Reading a binding site on ribulose-phosphate 3-epimerase, one change at a time

I'd like to start with a single residue: an aspartate near the beginning of a strand that lies open along one side of the target. It puts a negative charge beside a run of mostly greasy neighbours, so a binder has to satisfy both characters at once. The target is ribulose-phosphate 3-epimerase from the Terrabacteria group, an enzyme of the pentose phosphate pathway, and the stretch we worked with may be one domain of it. The structures and the effects on binding described here all came out of a prediction model, not a laboratory test, and whether any of these designs really binds is unknown.

The target sequence: MIKIAPSILSADFSRLGEQVEMLEKGGADYIHIDIMDGHFVPNLTFGPIVVKAIRNRTQLPFDVHLMMTNPMDYIDGFFLGRG

The starting binder, a minibinder: PEVYVFRDERGPYLVVLDPDTGAAEIRAGMPPSGKAIVRRIRRMQRRFRRLGYRMRVLSVRFVLDEVILDVVLEPL

Backbone model:
Amino acid sequence: MIKIAPSILSADFSRLGEQVEMLEKGGADYIHIDIMDGHFVPNLTFGPIVVKAIRNRTQLPFDVHLMMTNPMDYIDGFFLGRG
Amino acid sequence: PEVYVFRDERGPYLVVLDPDTGAAEIRAGMPPSGKAIVRRIRRMQRRFRRLGYRMRVLSVRFVLDEVILDVVLEPL
Repeated sequence: MIKIAPSILSADFSRLGEQVEMLEKGGADYIHIDIMDGHFVPNLTFGPIVVKAIRNRTQLPFDVHLMMTNPMDYIDGFFLGRG
Repeated sequence: PEVYVFRDERGPYLVVLDPDTGAAEIRAGMPPSGKAIVRRIRRMQRRFRRLGYRMRVLSVRFVLDEVILDVVLEPL
């Protein structure tokens, strides 16, 4: 069985909560969340406050991927998004 | 790639190593908190140091009941 884990990188961020709900209704199994710091990779995405803001918009598990120069410093902050 | 199973007080963790580059993926069971995750990773780092390697953590991914690390094992 193939698991579907769409990333929120391509979401309409002005409606992110609705976008997450739509992904769940559309049959996603996970929500993939790419955390980028602009240093380890050339893009900058989301902080823990964004993940916390969308946690309760879905029952789906979050697949959180830290791509940053110091991921050890931020694990605890992003763990809150998992419950 | 070479596959190894290591164990600590939280259970097994799987290391999938590219011996040519030192790049590895580590899959481990999820500890109960973010602080516990950090402690387990630091314990892994100490273990590899005793084996003669610096474990550099490149990325951390956590999903369901797993923590998945991309690391480089560099000879000391």

That aspartate is D63 of the target. Next to it run V64, H65 and L66, and behind the strand comes a helix carrying P71, M72, I75 and D76, followed by a loop with F79, R82 and G83. The binder laid its strand 4 along the target's strand, with backbone hydrogen bonds from its V60 to L66 and from its F62 to V64. Its R61 made a salt bridge with D63, and its S59 a hydrogen bond to H65. Its helix 1 covered the target's helix, with K35 paired to D76 and with I37, V38, I41 and R42 on the greasy side chains.

Trial 1 made two changes in binder strand 4, V57W and L58R. The pair was predicted to render the binder more potent at binding the target than the starting design. V57 had only grazed P71, whereas W57 lay against both P71 and M72. L58 had rested on F40, and R58 hardly met it. A likely reason is that the broad aromatic ring covered more of the greasy surface, though the two changes were never separated. Both were carried forward.

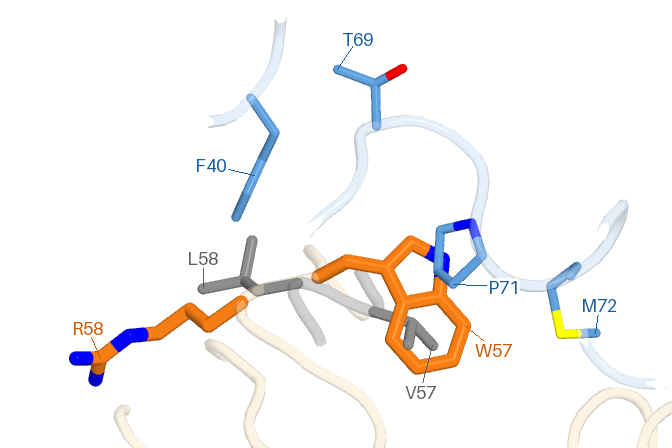
V57W and L58R in close-up, with the old side chains in gray, the new ones in orange, and the target's F40, T69, P71 and M72 in blue. Each close-up shows one of several predicted models, with close polar atoms joined by dashes; only those that persist from model to model count as bonds in the text.

Trial 2 took the next two strand positions, V60L and R61T. The pair is worth a look, because it was predicted to impair binding to the target. L60 kept the backbone hydrogen bonds with L66 but traded P71 for I75. T61 still touched H65, but the salt bridge with D63 was gone. Threonine carries no charge, which probably left D63 without its partner. The best design so far stayed as it was.

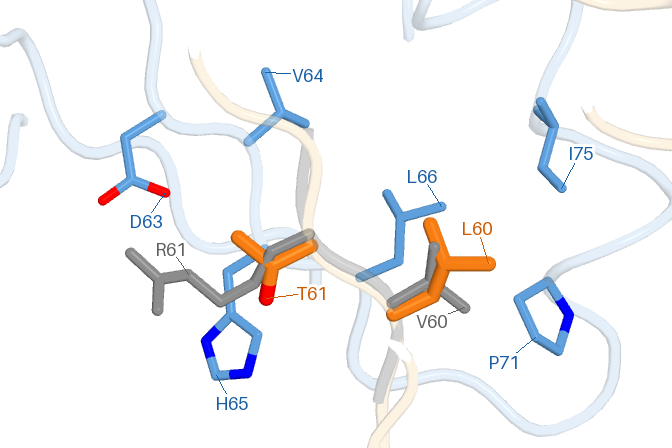
V60L and R61T beside the target's D63, V64, H65, L66, P71 and I75.

Trial 3 combined V38I in helix 1 with F62M in strand 4. Here's the takeaway for V38I with F62M: predicted binding improved. I38 sat on M72 and I75 just as V38 had. M62 kept the backbone pairing with V64 and lay on I75, F78 and F79, giving up the side-chain packing on V64 and L66 that F62 had. Perhaps the flexible methionine fitted among those side chains more easily than a rigid ring, but the pair was tested only together. Both changes joined the best design so far.

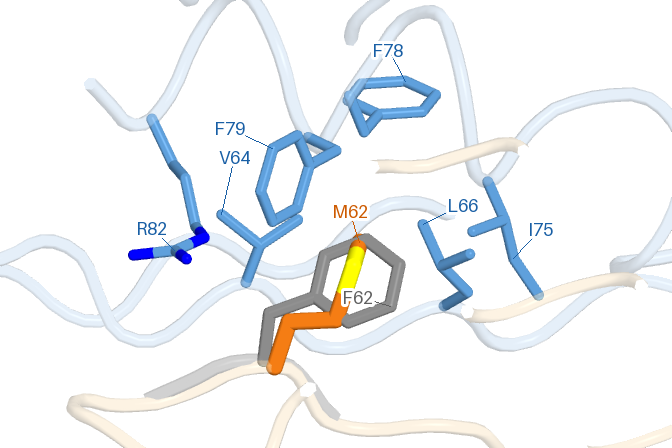
F62M beside the target's V64, L66, I75, F78, F79 and R82.

Trial 4 tried R58K and V60L, both in strand 4. Upon R58K with V60L, the complex with the target was predicted to form less readily. K58 still only brushed F40 and lost the light touches R58 had on L66 and M67. L60 again swapped P71 for I75, as it had in trial 2. The longer leucine may simply have suited this spot less well than valine, though in both trials it had company. The best design so far was unchanged.

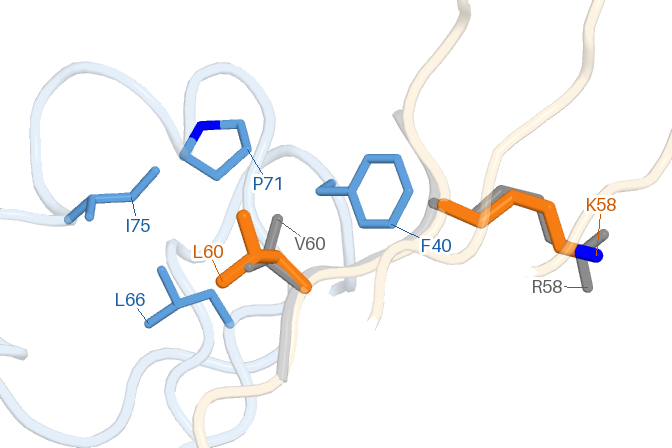
V60L and R58K beside the target's F40, L66, P71 and I75.

Trial 5 put R58P next to S59G. This pair was predicted to render the binder much less potent at binding the target than the best design so far. P58 did settle on F40, where R58 had hardly reached. But S59 had made a hydrogen bond to H65, and G59 only skimmed H65 and L66. Glycine has no side chain to make that bond, which probably cost something. Neither change was kept.

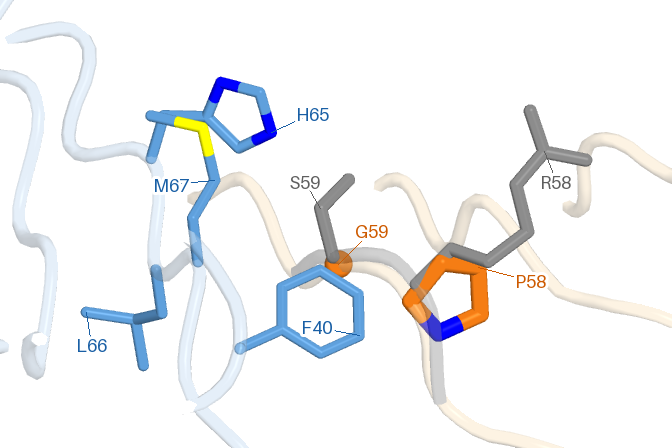
R58P and S59G beside the target's F40, H65, L66 and M67.

Trial 6 moved to the other side of the interface, with P32H in a loop and R42A in helix 1. The pair is worth a look, because it was predicted to leave binding to the target about where it was. H32 touched F79 as lightly as P32 had. R42 had lain along M72, and the much smaller A42 only grazed it. Since M72 carries no charge, the arginine's charge probably had little to do there. The best design so far kept P32 and R42.

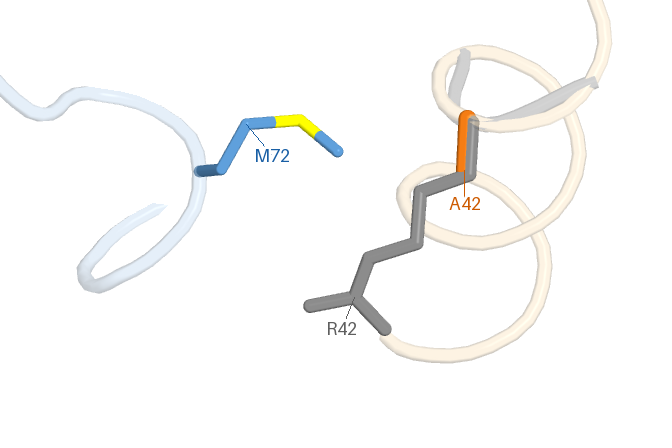
R42A beside the target's M72.

Trial 7 returned two strand 4 positions to their starting residues, W57V and M62F. Here's the takeaway for W57V with M62F: predicted binding deteriorated badly. V57 only grazed P71 and lost M72. F62, on the other hand, met V64, L66, F78, F79 and R82, and lost only I75. So more contact at position 62 did not rescue the design. Losing the tryptophan's large greasy surface is a plausible cause, but the trial can't divide the blame. W57 and M62 stayed.

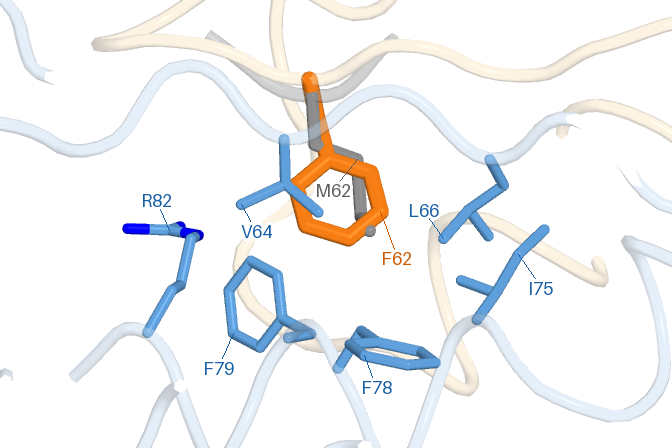
M62F beside the target's V64, L66, I75, F78, F79 and R82.

Trial 8 worked at the end of strand 4 and the loop after it, with V63I and L64E. Upon V63I with L64E, the complex with the target was predicted to form more readily. I63 held the same neighbours as V63, namely Y30 and D63 of the target. E64 stayed against Y30 and P61, as L64 had, and added a hydrogen bond to Y30. That polar partner for the tyrosine may be what helped. Both changes were carried forward.

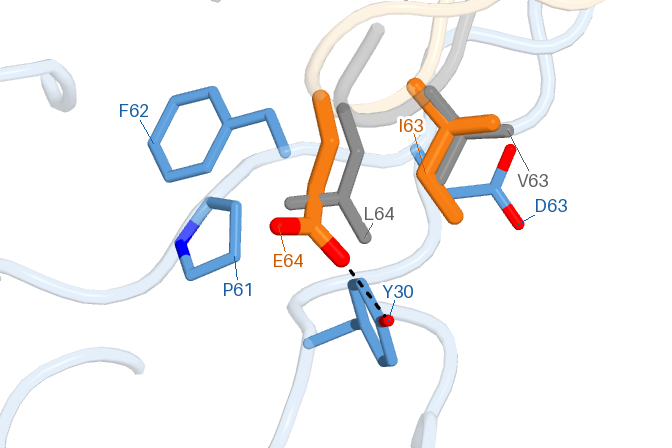
L64E and V63I beside the target's Y30, P61, F62 and D63.

Trial 9 paired S33W, in the loop before helix 1, with R61K in strand 4. The pair was predicted to render the binder much less potent at binding the target than the best design so far. W33 touched F79 no more firmly than S33 had. K61 still lay on H65 but lost the salt bridge with D63, even though lysine is also positive. Over on the helix, K35 lost its salt bridge with D76 as well. Lysine's shorter reach may have mattered at 61. Neither change was kept.

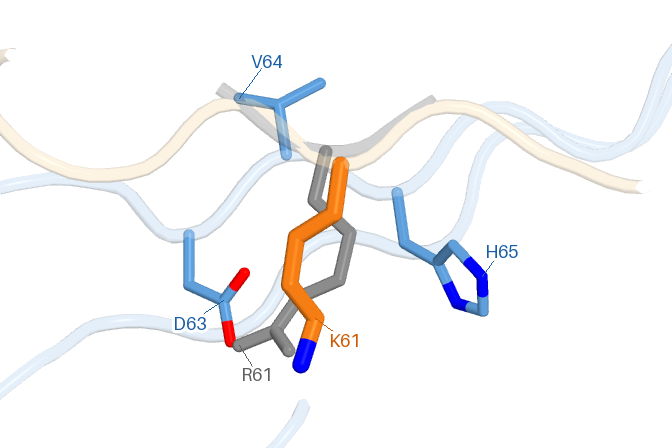
R61K beside the target's D63, V64 and H65.

Trial 10 changed two helix 1 positions, G34M and I41G. The pair is worth a look, because it was predicted to impair binding to the target severely. G34 had sat close to I75, D76 and F79, and I41 had covered M72. With both changed, the model no longer settled on a trustworthy placement of the binder, so there are no new contacts to read. A bulky methionine in a tight spot is one possible cause. The best design so far stood.

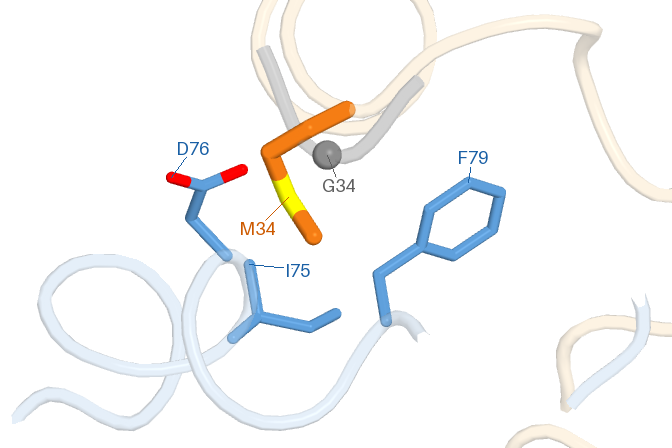
G34M beside the target's I75, D76 and F79.

Trial 11 stayed in helix 1 with K35E and I41V. Here's the takeaway for K35E with I41V: predicted binding deteriorated. V41 still packed against M72. K35 had made a salt bridge with D76, and E35 put a second negative charge near that aspartate. Like charges repel, which is the likely reason. K35 and I41 remained.

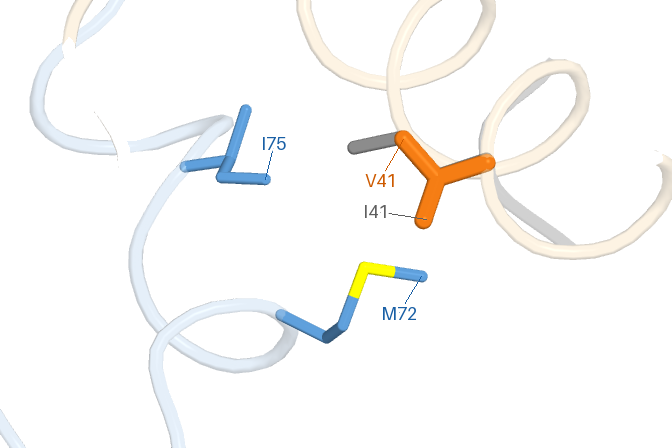
I41V beside the target's M72 and I75.

Trial 12 combined S33N in the loop with S59A in strand 4. Upon S33N with S59A, the complex with the target was predicted to form less readily. N33 grazed F79, just as S33 had. A59 lightly touched H65, L66 and M67, but the hydrogen bond to H65 was gone. Alanine's side chain can't make one, so H65 probably missed its polar partner. Both serines stayed in the best design so far.

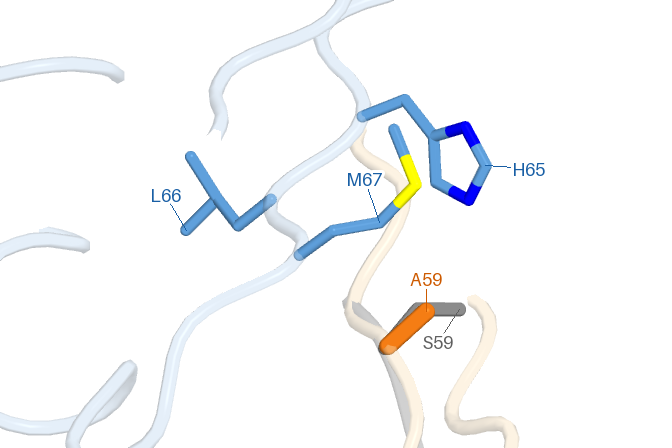
S59A beside the target's H65, L66 and M67.

Trial 13 took neighbours in helix 1, I41H and R42G. The pair was predicted to render the binder much less potent at binding the target than the best design so far. H41 still lay on M72, while G42 had no steady contact with the target at all. Histidine is more polar than isoleucine, so it may have suited greasy M72 less well, but the glycine could equally have contributed. Neither was carried forward.

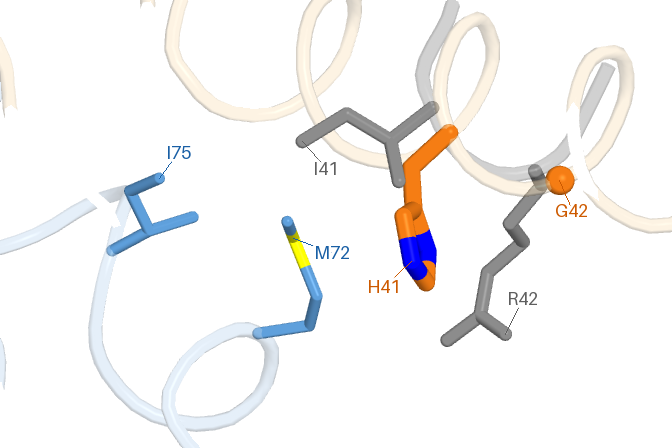
I41H and R42G beside the target's M72 and I75.

Trial 14 set I41L in helix 1 alongside E64N in the loop. The pair is worth a look, because it was predicted to impair binding to the target severely. L41 covered M72 as I41 had. N64 kept the hydrogen bond to Y30 but drew away from P61, and nearby M62 lost I75 while gaining V64 and F79. These contacts don't explain so large a drop. The best design so far was unchanged.

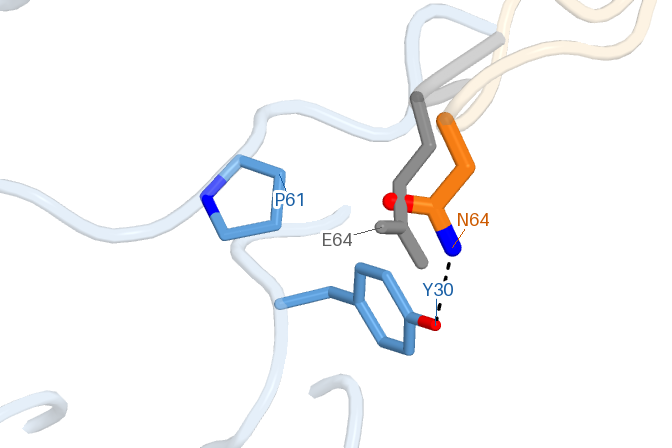
E64N beside the target's Y30 and P61.

Trial 15 replaced two polar residues of strand 4, S59L and R61M. Here's the takeaway for S59L with R61M: predicted binding deteriorated badly. The binder was placed differently on the target, and neither L59 nor M61 kept a steady contact there. The hydrogen bond to H65 and the salt bridge with D63 both disappeared. Neither new side chain can replace those polar links, which may be why the old placement was lost. S59 and R61 stayed.

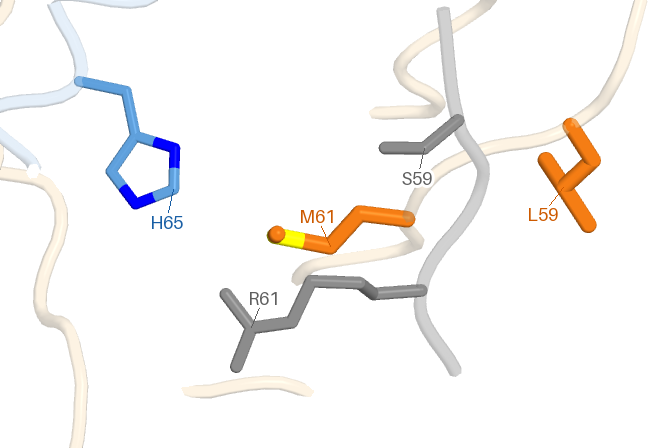
R61M and S59L near the target's H65, with the old binder laid onto the new pose.

Trial 16 went back to helix 1 with K35Q and Q45R. Upon K35Q with Q45R, the complex with the target was predicted to form less readily. Q35 still reached D76, now through a hydrogen bond instead of a salt bridge. R45 grazed M72 as Q45 had. Glutamine is neutral, so the attraction between opposite charges was lost, and that probably counted. The best design so far kept K35 and Q45.

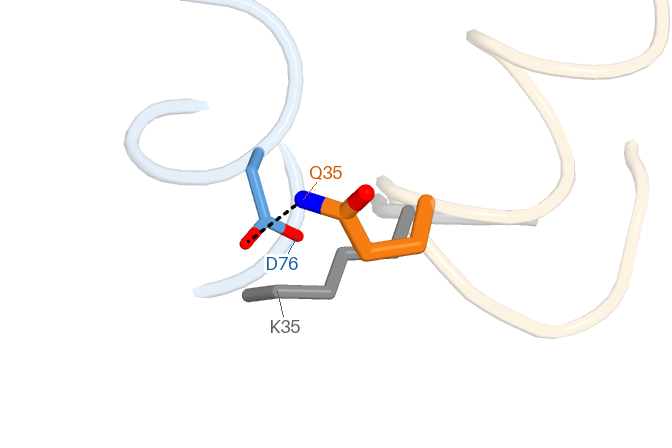
K35Q beside the target's D76.

Trial 17 made two loop changes, S33T before helix 1 and D65Y after strand 4. The pair was predicted to render the binder more potent at binding the target than the best design so far. T33 merely grazed F79, like S33. D65 had hardly met G83, whereas Y65 lay against both R82 and G83, and E64 beside it gained backbone hydrogen bonds with G83. The larger aromatic side chain probably covered more of that loop. Both changes were carried forward.

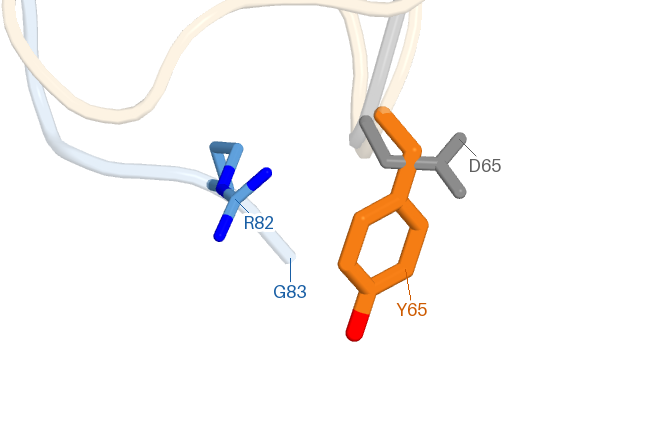
D65Y beside the target's R82 and G83.

Trial 18 joined P32R in the loop to V60A in strand 4. The pair is worth a look, because it was predicted to impair binding to the target. R32 packed against R82, which P32 had only brushed. A60 kept the backbone hydrogen bonds with L66 but lost the side-chain packing on L66 and P71. Alanine is probably too small to fill that space. P32 and V60 stayed.

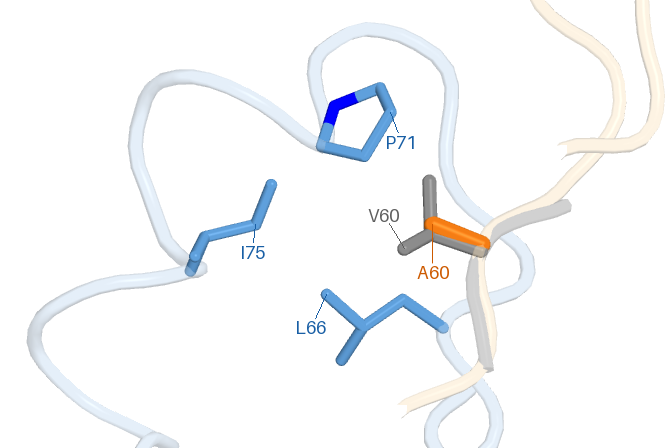
V60A beside the target's L66, P71 and I75.

Trial 19 changed R61W in strand 4 and E64I in the loop. Here's the takeaway for R61W with E64I: predicted binding deteriorated badly. The binder again landed in a different place, and neither W61 nor I64 held a steady contact with the target. Gone were the salt bridge with D63 and the links from E64 to Y30 and G83. Trading two charged side chains for greasy ones probably removed what D63 and Y30 needed. Neither was kept.

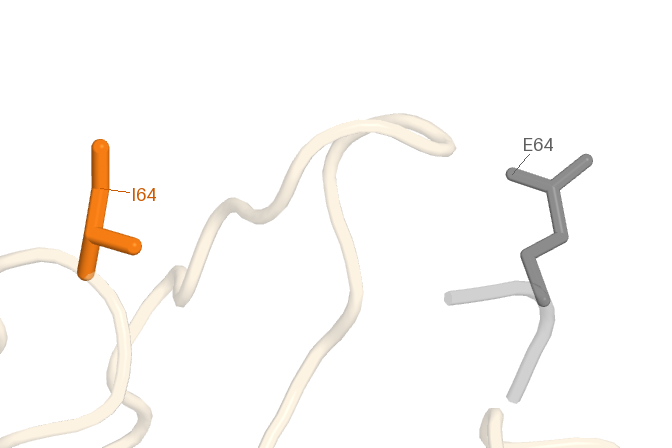
E64I with the old binder laid onto the new pose, where no target residue is close enough to be drawn.

That was the last trial, so the overall best is the design from trial 17, predicted to bind far better than the starting one: PEVYVFRDERGPYLVVLDPDTGAAEIRAGMPPTGKAIIRRIRRMQRRFRRLGYRMRWRSVRMIEYEVILDVVLEPL

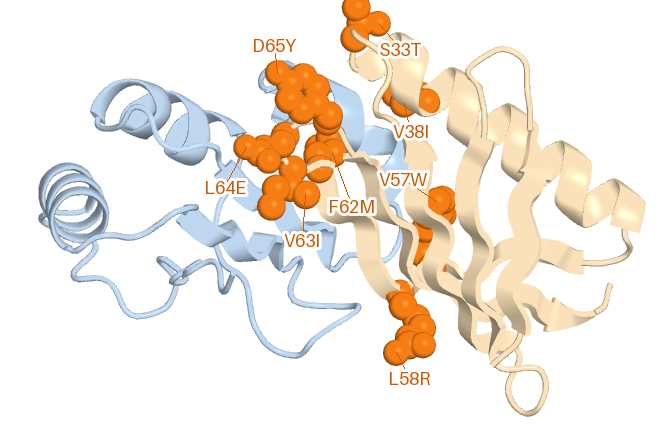
The whole final complex, with the target in pale blue, the binder in pale orange, and the side chains that differ from the start as orange spheres.

So what does this target want from a binder? The predictions favor a strand paired along V64 and L66, with polar side chains placed exactly where the target is polar. Position 61 wants arginine for D63: threonine, lysine, methionine and tryptophan all lost the salt bridge, and every trial containing one of them fared worse. Position 59 wants serine for H65, since glycine, alanine and leucine all lost that hydrogen bond. Position 35 wants a positive lysine facing D76, and a negative charge there is best avoided.

Between those anchors the site is greasy and particular about size. Valine at 60 fared better than leucine or alanine, though always in paired trials. Tryptophan at 57 suits P71 and M72, and methionine at 62 suits I75, F78 and F79, with the caution that each arrived, and was reversed, in company. Isoleucine at 41 remained the best choice over M72, while arginine at 42 could shrink to alanine at little predicted cost.

At the far end, glutamate at 64 serves Y30, and tyrosine at 65 covers R82 and G83, again with partners that share the credit. Position 33 only grazed F79 whatever it carried, so it offers little to build on. What the predictions advise against is giving up a matched charge or hydrogen bond for greasy bulk, or counting contacts as if more were always better.